User: The target is an HTH hxlR-type domain-containing protein from Thermoprotei.

Target sequence: MYSLWEKFRKNEDYYKIIQSRWGIPILLVLKNKEKTKIYDLMMNVIGFGPRPSYKSFKDFLRKMENLGLVSIQSNVVVLTELGANLANIAEELINRVDGLIENYRGRSQEQ

Starting minibinder: NDNDEAMRIIKRMMSILIRKLITLAFIELMAEQEIKRGGENAEEAKELLELAKELMQGIVSILFKLERILKRLEEEDDDD

Folding the sequences together gives this model.
Amino acid sequence: MYSLWEKFRKNEDYYKIIQSRWGIPILLVLKNKEKTKIYDLMMNVIGFGPRPSYKSFKDFLRKMENLGLVSIQSNVVVLTELGANLANIAEELINRVDGLIENYRGRSQEQ
Amino acid sequence: NDNDEAMRIIKRMMSILIRKLITLAFIELMAEQEIKRGGENAEEAKELLELAKELMQGIVSILFKLERILKRLEEEDDDD
Repeated sequence: MYSLWEKFRKNEDYYKIIQSRWGIPILLVLKNKEKTKIYDLMMNVIGFGPRPSYKSFKDFLRKMENLGLVSIQSNVVVLTELGANLANIAEELINRVDGLIENYRGRSQEQ
Repeated sequence: NDNDEAMRIIKRMMSILIRKLITLAFIELMAEQEIKRGGENAEEAKELLELAKELMQGIVSILFKLERILKRLEEEDDDD
């Protein structure tokens, strides 16, 4: 049985999705919206950096599809089961970082 | 617009550092899973977890220093 953790141990491309500018935003938007057209998805993630070209955004989505994270049919994008699991991990990562920053801010104010 | 360029650079540095925090948090999760497995790498995973926590604290300290610089530059623009 392959878990998401085994895939991360064997293939650095999953790390690249987590480290990318758009990977986590795409995962979280799709978790919230369930399915969306490619152009609408792009417009929802535009605020996370320089505006991508439509071709560049589609190429990134195809990489995510090749990794089994999303399914694309007729310009509609949905999370796979694996992609939904990664979106949950992405949410946990953001929560850990936010918690760390908030904890540090509290300590700095006490001193 | 020298302050605008400096603020843009500082914001980019903070963005990069936040992504590094996310990567280190992912390393924490992986180390925690390996510790739970109790395999032959459990002790090395504990050492990696502690190192990741130390690195994350250092990065947060740098983010706070950059935030203070950014706020000072914003105040200078308000004085114009």

All structures and binding changes here are computational predictions, unconfirmed by measurement.

Weaker or stronger: the binder with Ile18Tyr?

Model: Stronger, by prediction. Ile18, in the binder's first helix, has no lasting contact with the target. Tyrosine reaches the target's Val97 and Ile101 and hydrogen-bonds to Asp98, while binder Ile22 gains contact with Val97. A ring with a polar tip seems well suited to a hydrophobic patch bordered by an acid. This candidate becomes the best design so far.

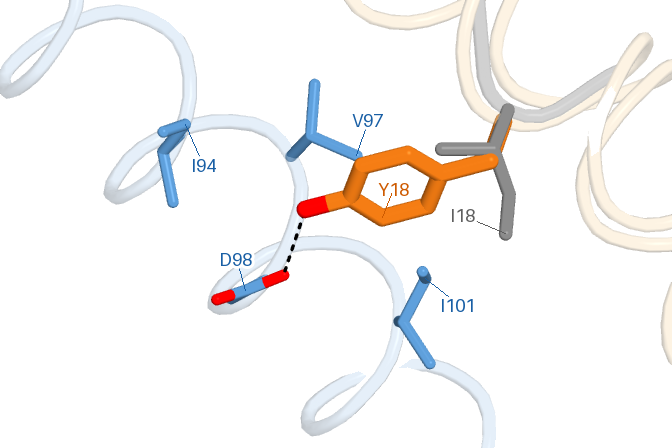
Ile18Tyr near target Ile94, Val97, Asp98 and Ile101, with the old side chain gray, the new one orange and target residues blue. Dashes in these pictures mark polar contacts in a single prediction; the text goes by what most predictions agree on, which may be fewer bonds.

User: Suppose Lys20Glu is introduced. What happens to binding?

Model: Predicted binding stays put. Lys20, in the first helix, has no stable partner on the target, whereas glutamate hydrogen-bonds to target Gln19. An exposed hydrogen bond competes with water, which may be why it adds so little. The edit is not kept.

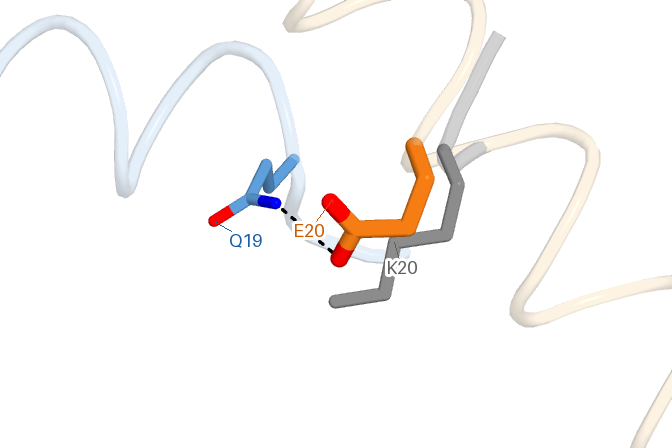
Lys20Glu beside target Gln19.

User: Would Ala25Leu + Leu29Lys + Val60Met make the binder better?

Model: Probably not; it looks far worse in the prediction. Leu25 presses against the target's Leu93, Arg96, Val97 and Leu100, where alanine only grazes the surface. Met60, in the second helix, keeps valine's contacts with target Leu100 and Tyr104. Lys29 forms a salt bridge with target Glu92 but gives up leucine's packing against Trp5, Glu92, Leu93 and Arg96. Binder Glu32 also loses its salt bridge to Arg96.

Lost hydrophobic cover at 29 or crowding at 25 could be responsible, but no edit is isolated. All are dropped.

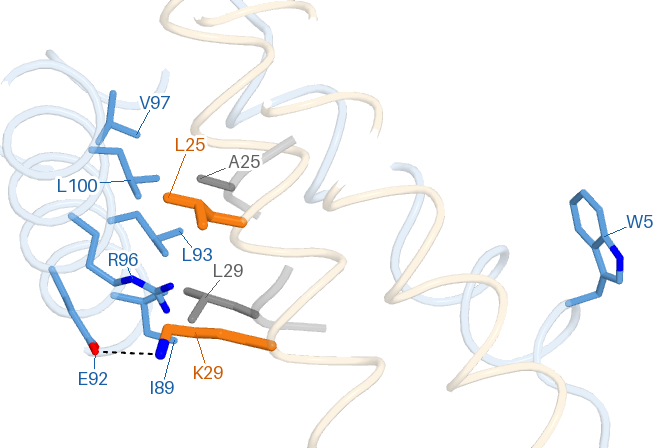
Leu29Lys and Ala25Leu among target Trp5, Glu92, Leu93, Arg96, Val97 and Leu100.

User: Weaker or stronger with Glu67Leu?

Model: Neither, according to the prediction. Glu67, in the second helix, forms a salt bridge with target Arg105, and leucine finds no lasting contact in its place. That charge pair appears dispensable, but with nothing gained, Glu67 stays.

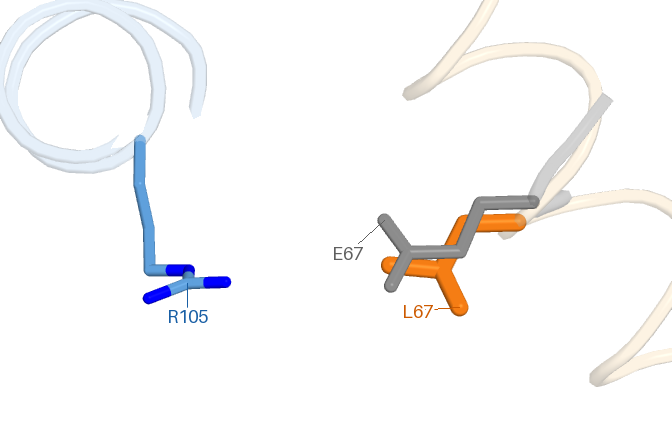
Glu67Leu beside target Arg105.

User: What happens to binding with Leu21Phe + Glu28Asp + Arg37Gln?

Model: Predicted binding decreases sharply. In the best design so far, Leu21 rests against target Val97, Glu28 pairs with target Arg96, and Arg37 pairs with target Glu6 while lying near the like-charged Arg9. The candidate cannot be placed reliably on the target, so its new contacts are unknown. Phenylalanine may be too bulky, or aspartate too short, but the effects cannot be separated. None is kept.

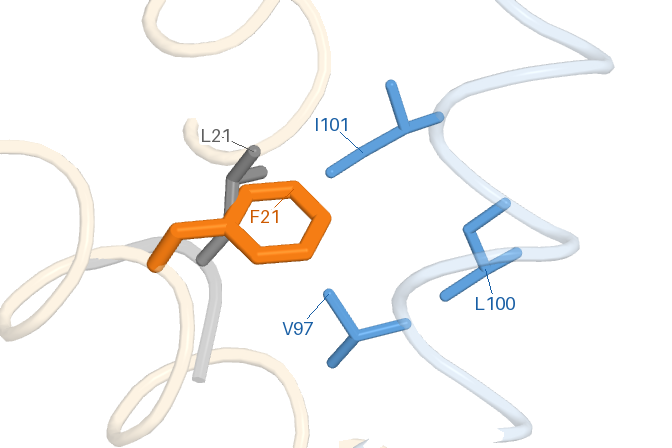
Leu21Phe near target Val97, Leu100 and Ile101.

User: Would Arg12Ser improve the binder?

Model: Probably not; predicted binding looks unchanged. Arg12, early in the first helix, lies near the target's Arg21. Serine removes that pairing of positive charges and makes no stable contact. The repulsion may be mild, since flexible arginines can move apart. Arg12 stays.

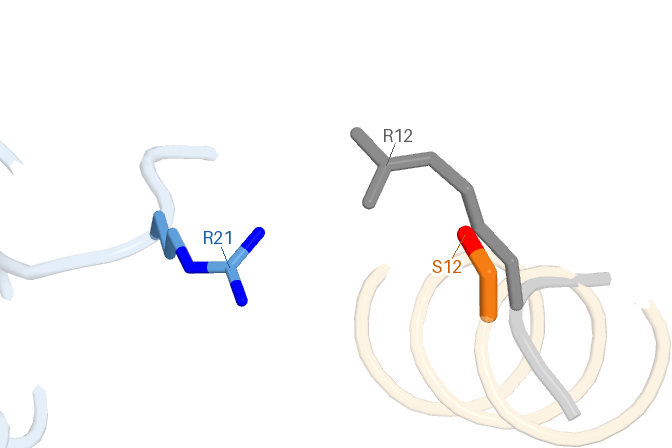
Arg12Ser near target Arg21.

User: Is the binder weaker or stronger with Ile22Leu?

Model: Stronger, the prediction says. Both side chains nestle against the target's Leu93, Ile94 and Val97. Leucine branches farther from the backbone and favors helices more, so it may fit this hydrophobic surface more comfortably.

Nearby, binder Arg19 gains contact with target Gln19, and binder Thr23 hydrogen-bonds to it. Binder Leu29 and Gln33 lose touch with target Trp5, and binder Arg37 no longer sits near Arg9. This is now the best design so far.

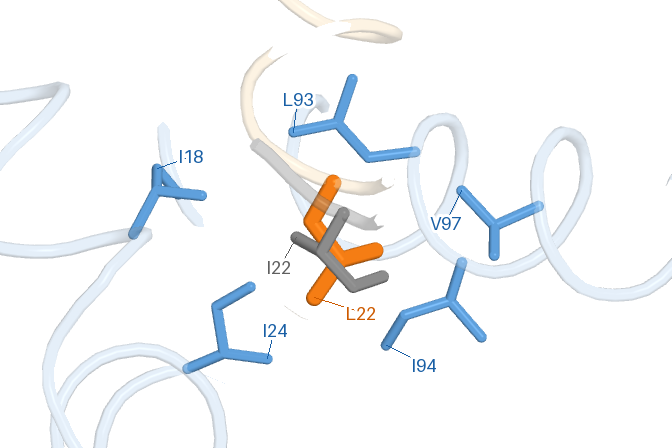
Ile22Leu among target Ile18, Ile24, Leu93, Ile94 and Val97.

User: Suppose Leu21Thr goes in. What happens to binding?

Model: It is predicted to decrease steeply. Threonine still touches target Val97, as leucine does, so the contacts alone don't explain the drop. Being smaller, more polar and less helix-friendly, it may cover that hydrophobic spot poorly or unsettle the binder's helix. Leu21 stays.

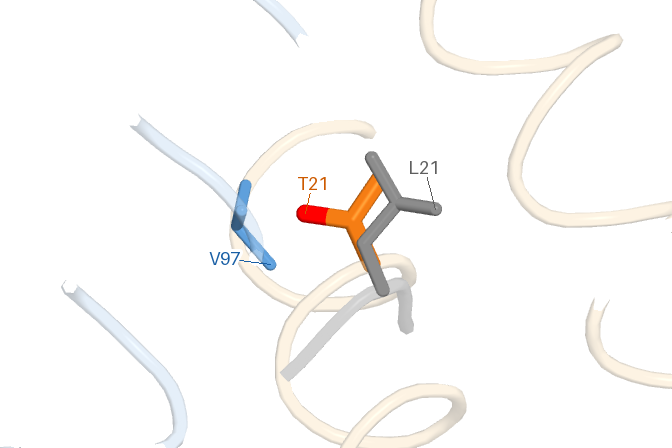
Leu21Thr beside target Val97.

User: Would Thr23Gly + Glu34Gln + Arg37Ala make the binder better?

Model: Probably, yes, going by the prediction. All lie in the first helix. Gly23 gives up threonine's hydrogen bond to target Gln19 and only brushes Tyr15, Ile18 and Gln19. Gln34 loses glutamate's contact with target Leu4 and its salt bridge to Lys7, just skimming Arg9. Ala37 has no lasting contact, but removes a positive charge near Lys7.

Meanwhile, binder Phe26 gains contact with target Phe8, and binder Gln33 returns to Trp5. Smaller side chains and less repulsion may let the helix settle better, though no single edit can take the credit. Together they give the best design so far.

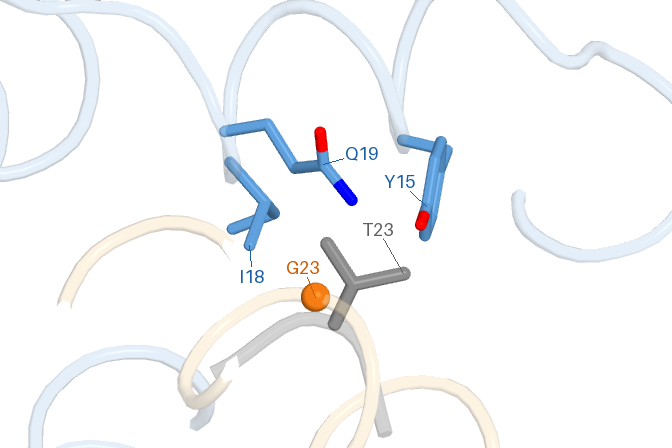
Thr23Gly near target Tyr15, Ile18 and Gln19.

User: Weaker or stronger: the binder with Arg68Asn?

Model: Neither, as predicted. At this second-helix position, neither side chain engages the target, which probably explains the indifference. Binder Phe64 loses contact with target Ile101 at no apparent cost. The edit is not kept.

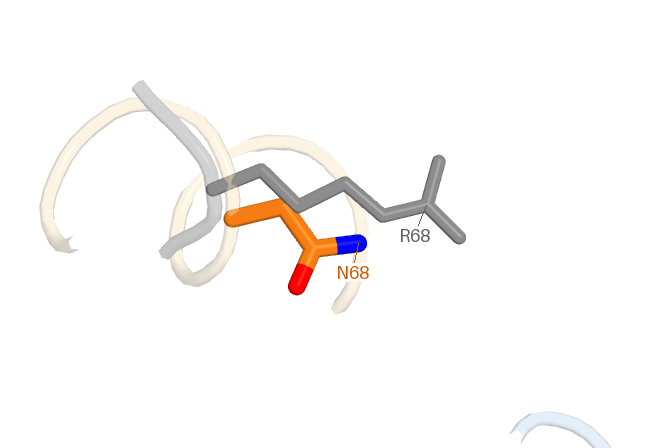
Arg68Asn, with no target residue close enough to be drawn.

User: What happens to binding if Ile69Lys is introduced?

Model: It is expected to stay put. Ile69, also in the second helix, is out of contact with the target, and so is the lysine. Binder Phe26 picks up target Tyr14 without a clear benefit. Ile69 remains.

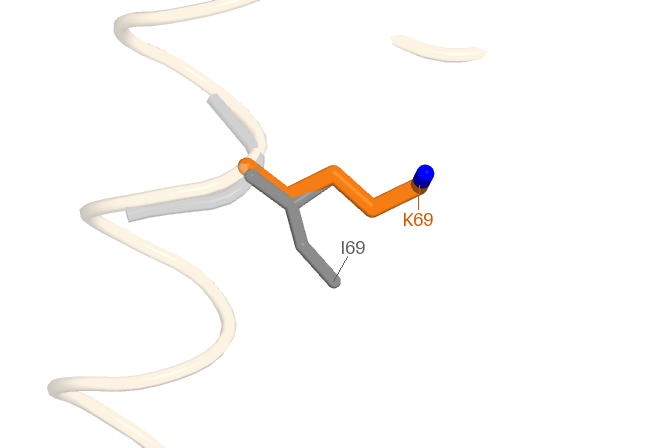
Ile69Lys, with no target residue near enough to appear.

User: Would Leu21Trp make the binder better?

Model: Probably not; predicted binding looks far worse. Leucine's fit against target Val97 gives way to a complex too uncertain to read contacts from. Tryptophan may simply be too large. Alongside the threonine result, and less directly the candidate containing phenylalanine, this suggests that the site needs a medium-sized hydrophobic side chain. Leu21 is retained.

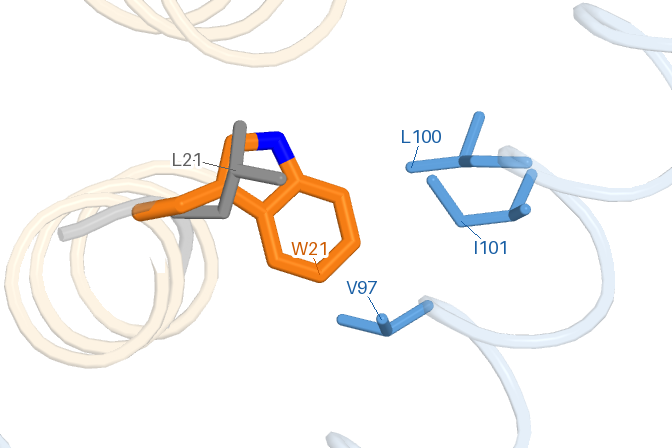
Leu21Trp near target Val97, Leu100 and Ile101.

User: Weaker or stronger with Phe26Ile?

Model: Much weaker, by prediction. Phe26, midway along the first helix, fills a pocket formed by the target's Phe8, Tyr15, Ile18, Ile89 and Leu93. Isoleucine no longer reaches Phe8 or Ile89. Binder Ala25, Ile27 and Phe64 also lose contact with target Leu93, Tyr15 and Ile101, respectively, although Phe64 gains Ser108. Hydrophobicity alone seems insufficient: the pocket appears to need the ring's reach and flat shape. Phe26 stays.

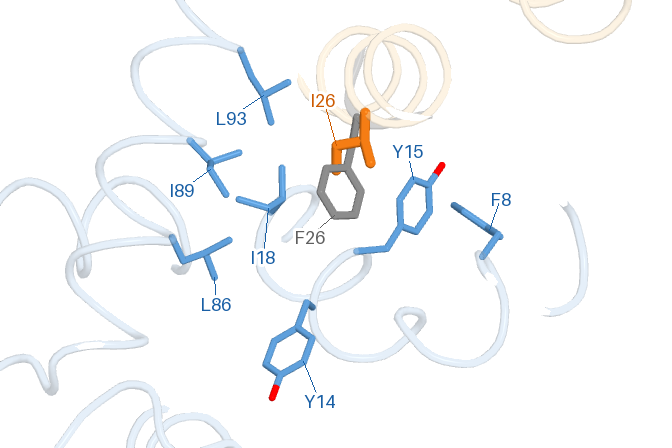
Phe26Ile among target Phe8, Tyr14, Tyr15, Ile18, Leu86, Ile89 and Leu93.

User: Suppose Ala37Lys is introduced. What does binding do?

Model: In the prediction, it stays put. Where alanine has no stable contact, lysine forms a salt bridge with target Glu6. Water probably screens this pair at the edge of the interface, and the target's nearby positive residues may offset it. Ala37 is kept.

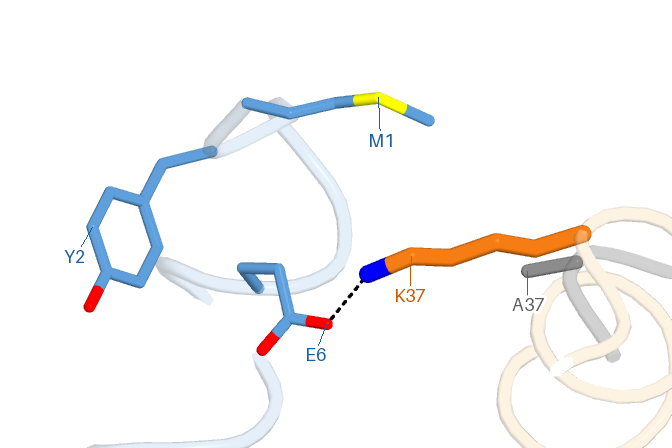
Ala37Lys near target Met1, Tyr2 and Glu6.

User: Would Gln57Asn make the binder better?

Model: Probably not; the modelled binding looks unchanged. Gln57, in the second helix, has no lasting contact, while the shorter asparagine leans against target Tyr104. A small polar side chain likely buries too little of that ring to matter. Gln57 stays.

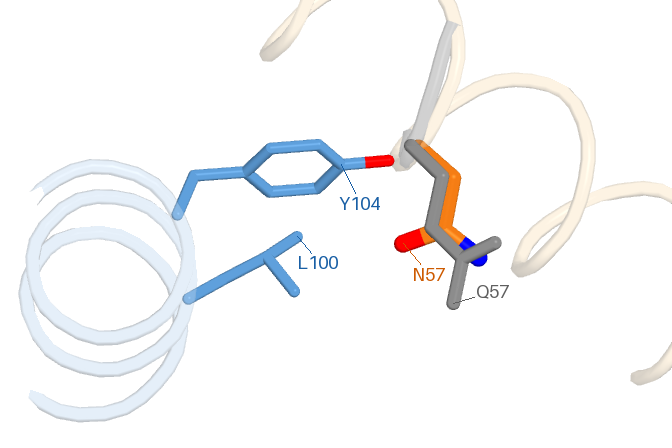
Gln57Asn near target Leu100 and Tyr104.

User: Weaker or stronger: the binder with Val60Ala?

Model: Neither, the prediction suggests. Val60 touches the target's Leu100, Ile101 and Tyr104, and alanine keeps all but Ile101. Binder Phe64 also loses Ile101, and binder Ser61 loses its hydrogen bond to Tyr104. In exchange, binder Gln57 hydrogen-bonds to Tyr104 and binder Ala37 meets target Tyr2. These shifts may roughly cancel. Val60 is retained.

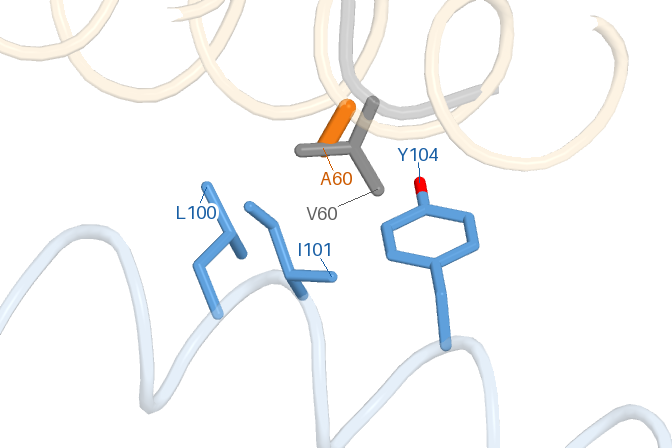
Val60Ala beside target Leu100, Ile101 and Tyr104.

User: Which design is best overall, and what does this target want from a binder?

Model: The best carries Ile18Tyr + Ile22Leu + Thr23Gly + Glu34Gln + Arg37Ala. It is predicted to bind far better than the start, with a confidently modelled interface.

Final sequence: NDNDEAMRIIKRMMSILYRKLLGLAFIELMAEQQIKAGGENAEEAKELLELAKELMQGIVSILFKLERILKRLEEEDDDD

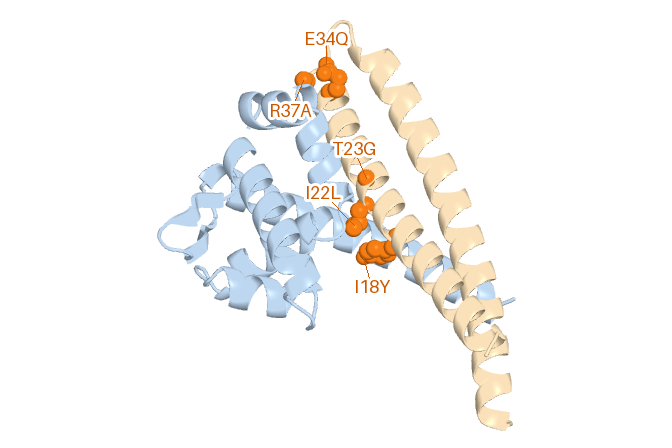
The whole final complex, with the target pale blue, the binder pale orange and the side chains that differ from the start as orange spheres.

The predictions favor well-fitted hydrophobic side chains along the binder's first helix. They favor tyrosine at 18, covering target Val97 and Ile101 while hydrogen-bonding to Asp98; leucine at 21, against Val97; leucine at 22, against Ile24, Leu93, Ile94 and Val97; and phenylalanine at 26, in the pocket around Phe8, Tyr15 and Ile89. Gly23, Gln34 and Ala37 are favored as a set. Keeping Ala25 and Leu29 near target Leu93 looks prudent, though they are changed only in combination.

Binder Glu28 and Glu32 pair with target Arg96, and the second helix covers the target's Leu100, Ile101 and Tyr104 with Met56, Val60 and Phe64. Their individual importance is less established, and position 60 tolerates alanine.

Adding or removing a single peripheral salt bridge or hydrogen bond makes little predicted difference. What the predictions warn against most clearly is a small polar residue or a bulky ring at binder position 21, and trading the ring at 26 for a shorter, branched side chain.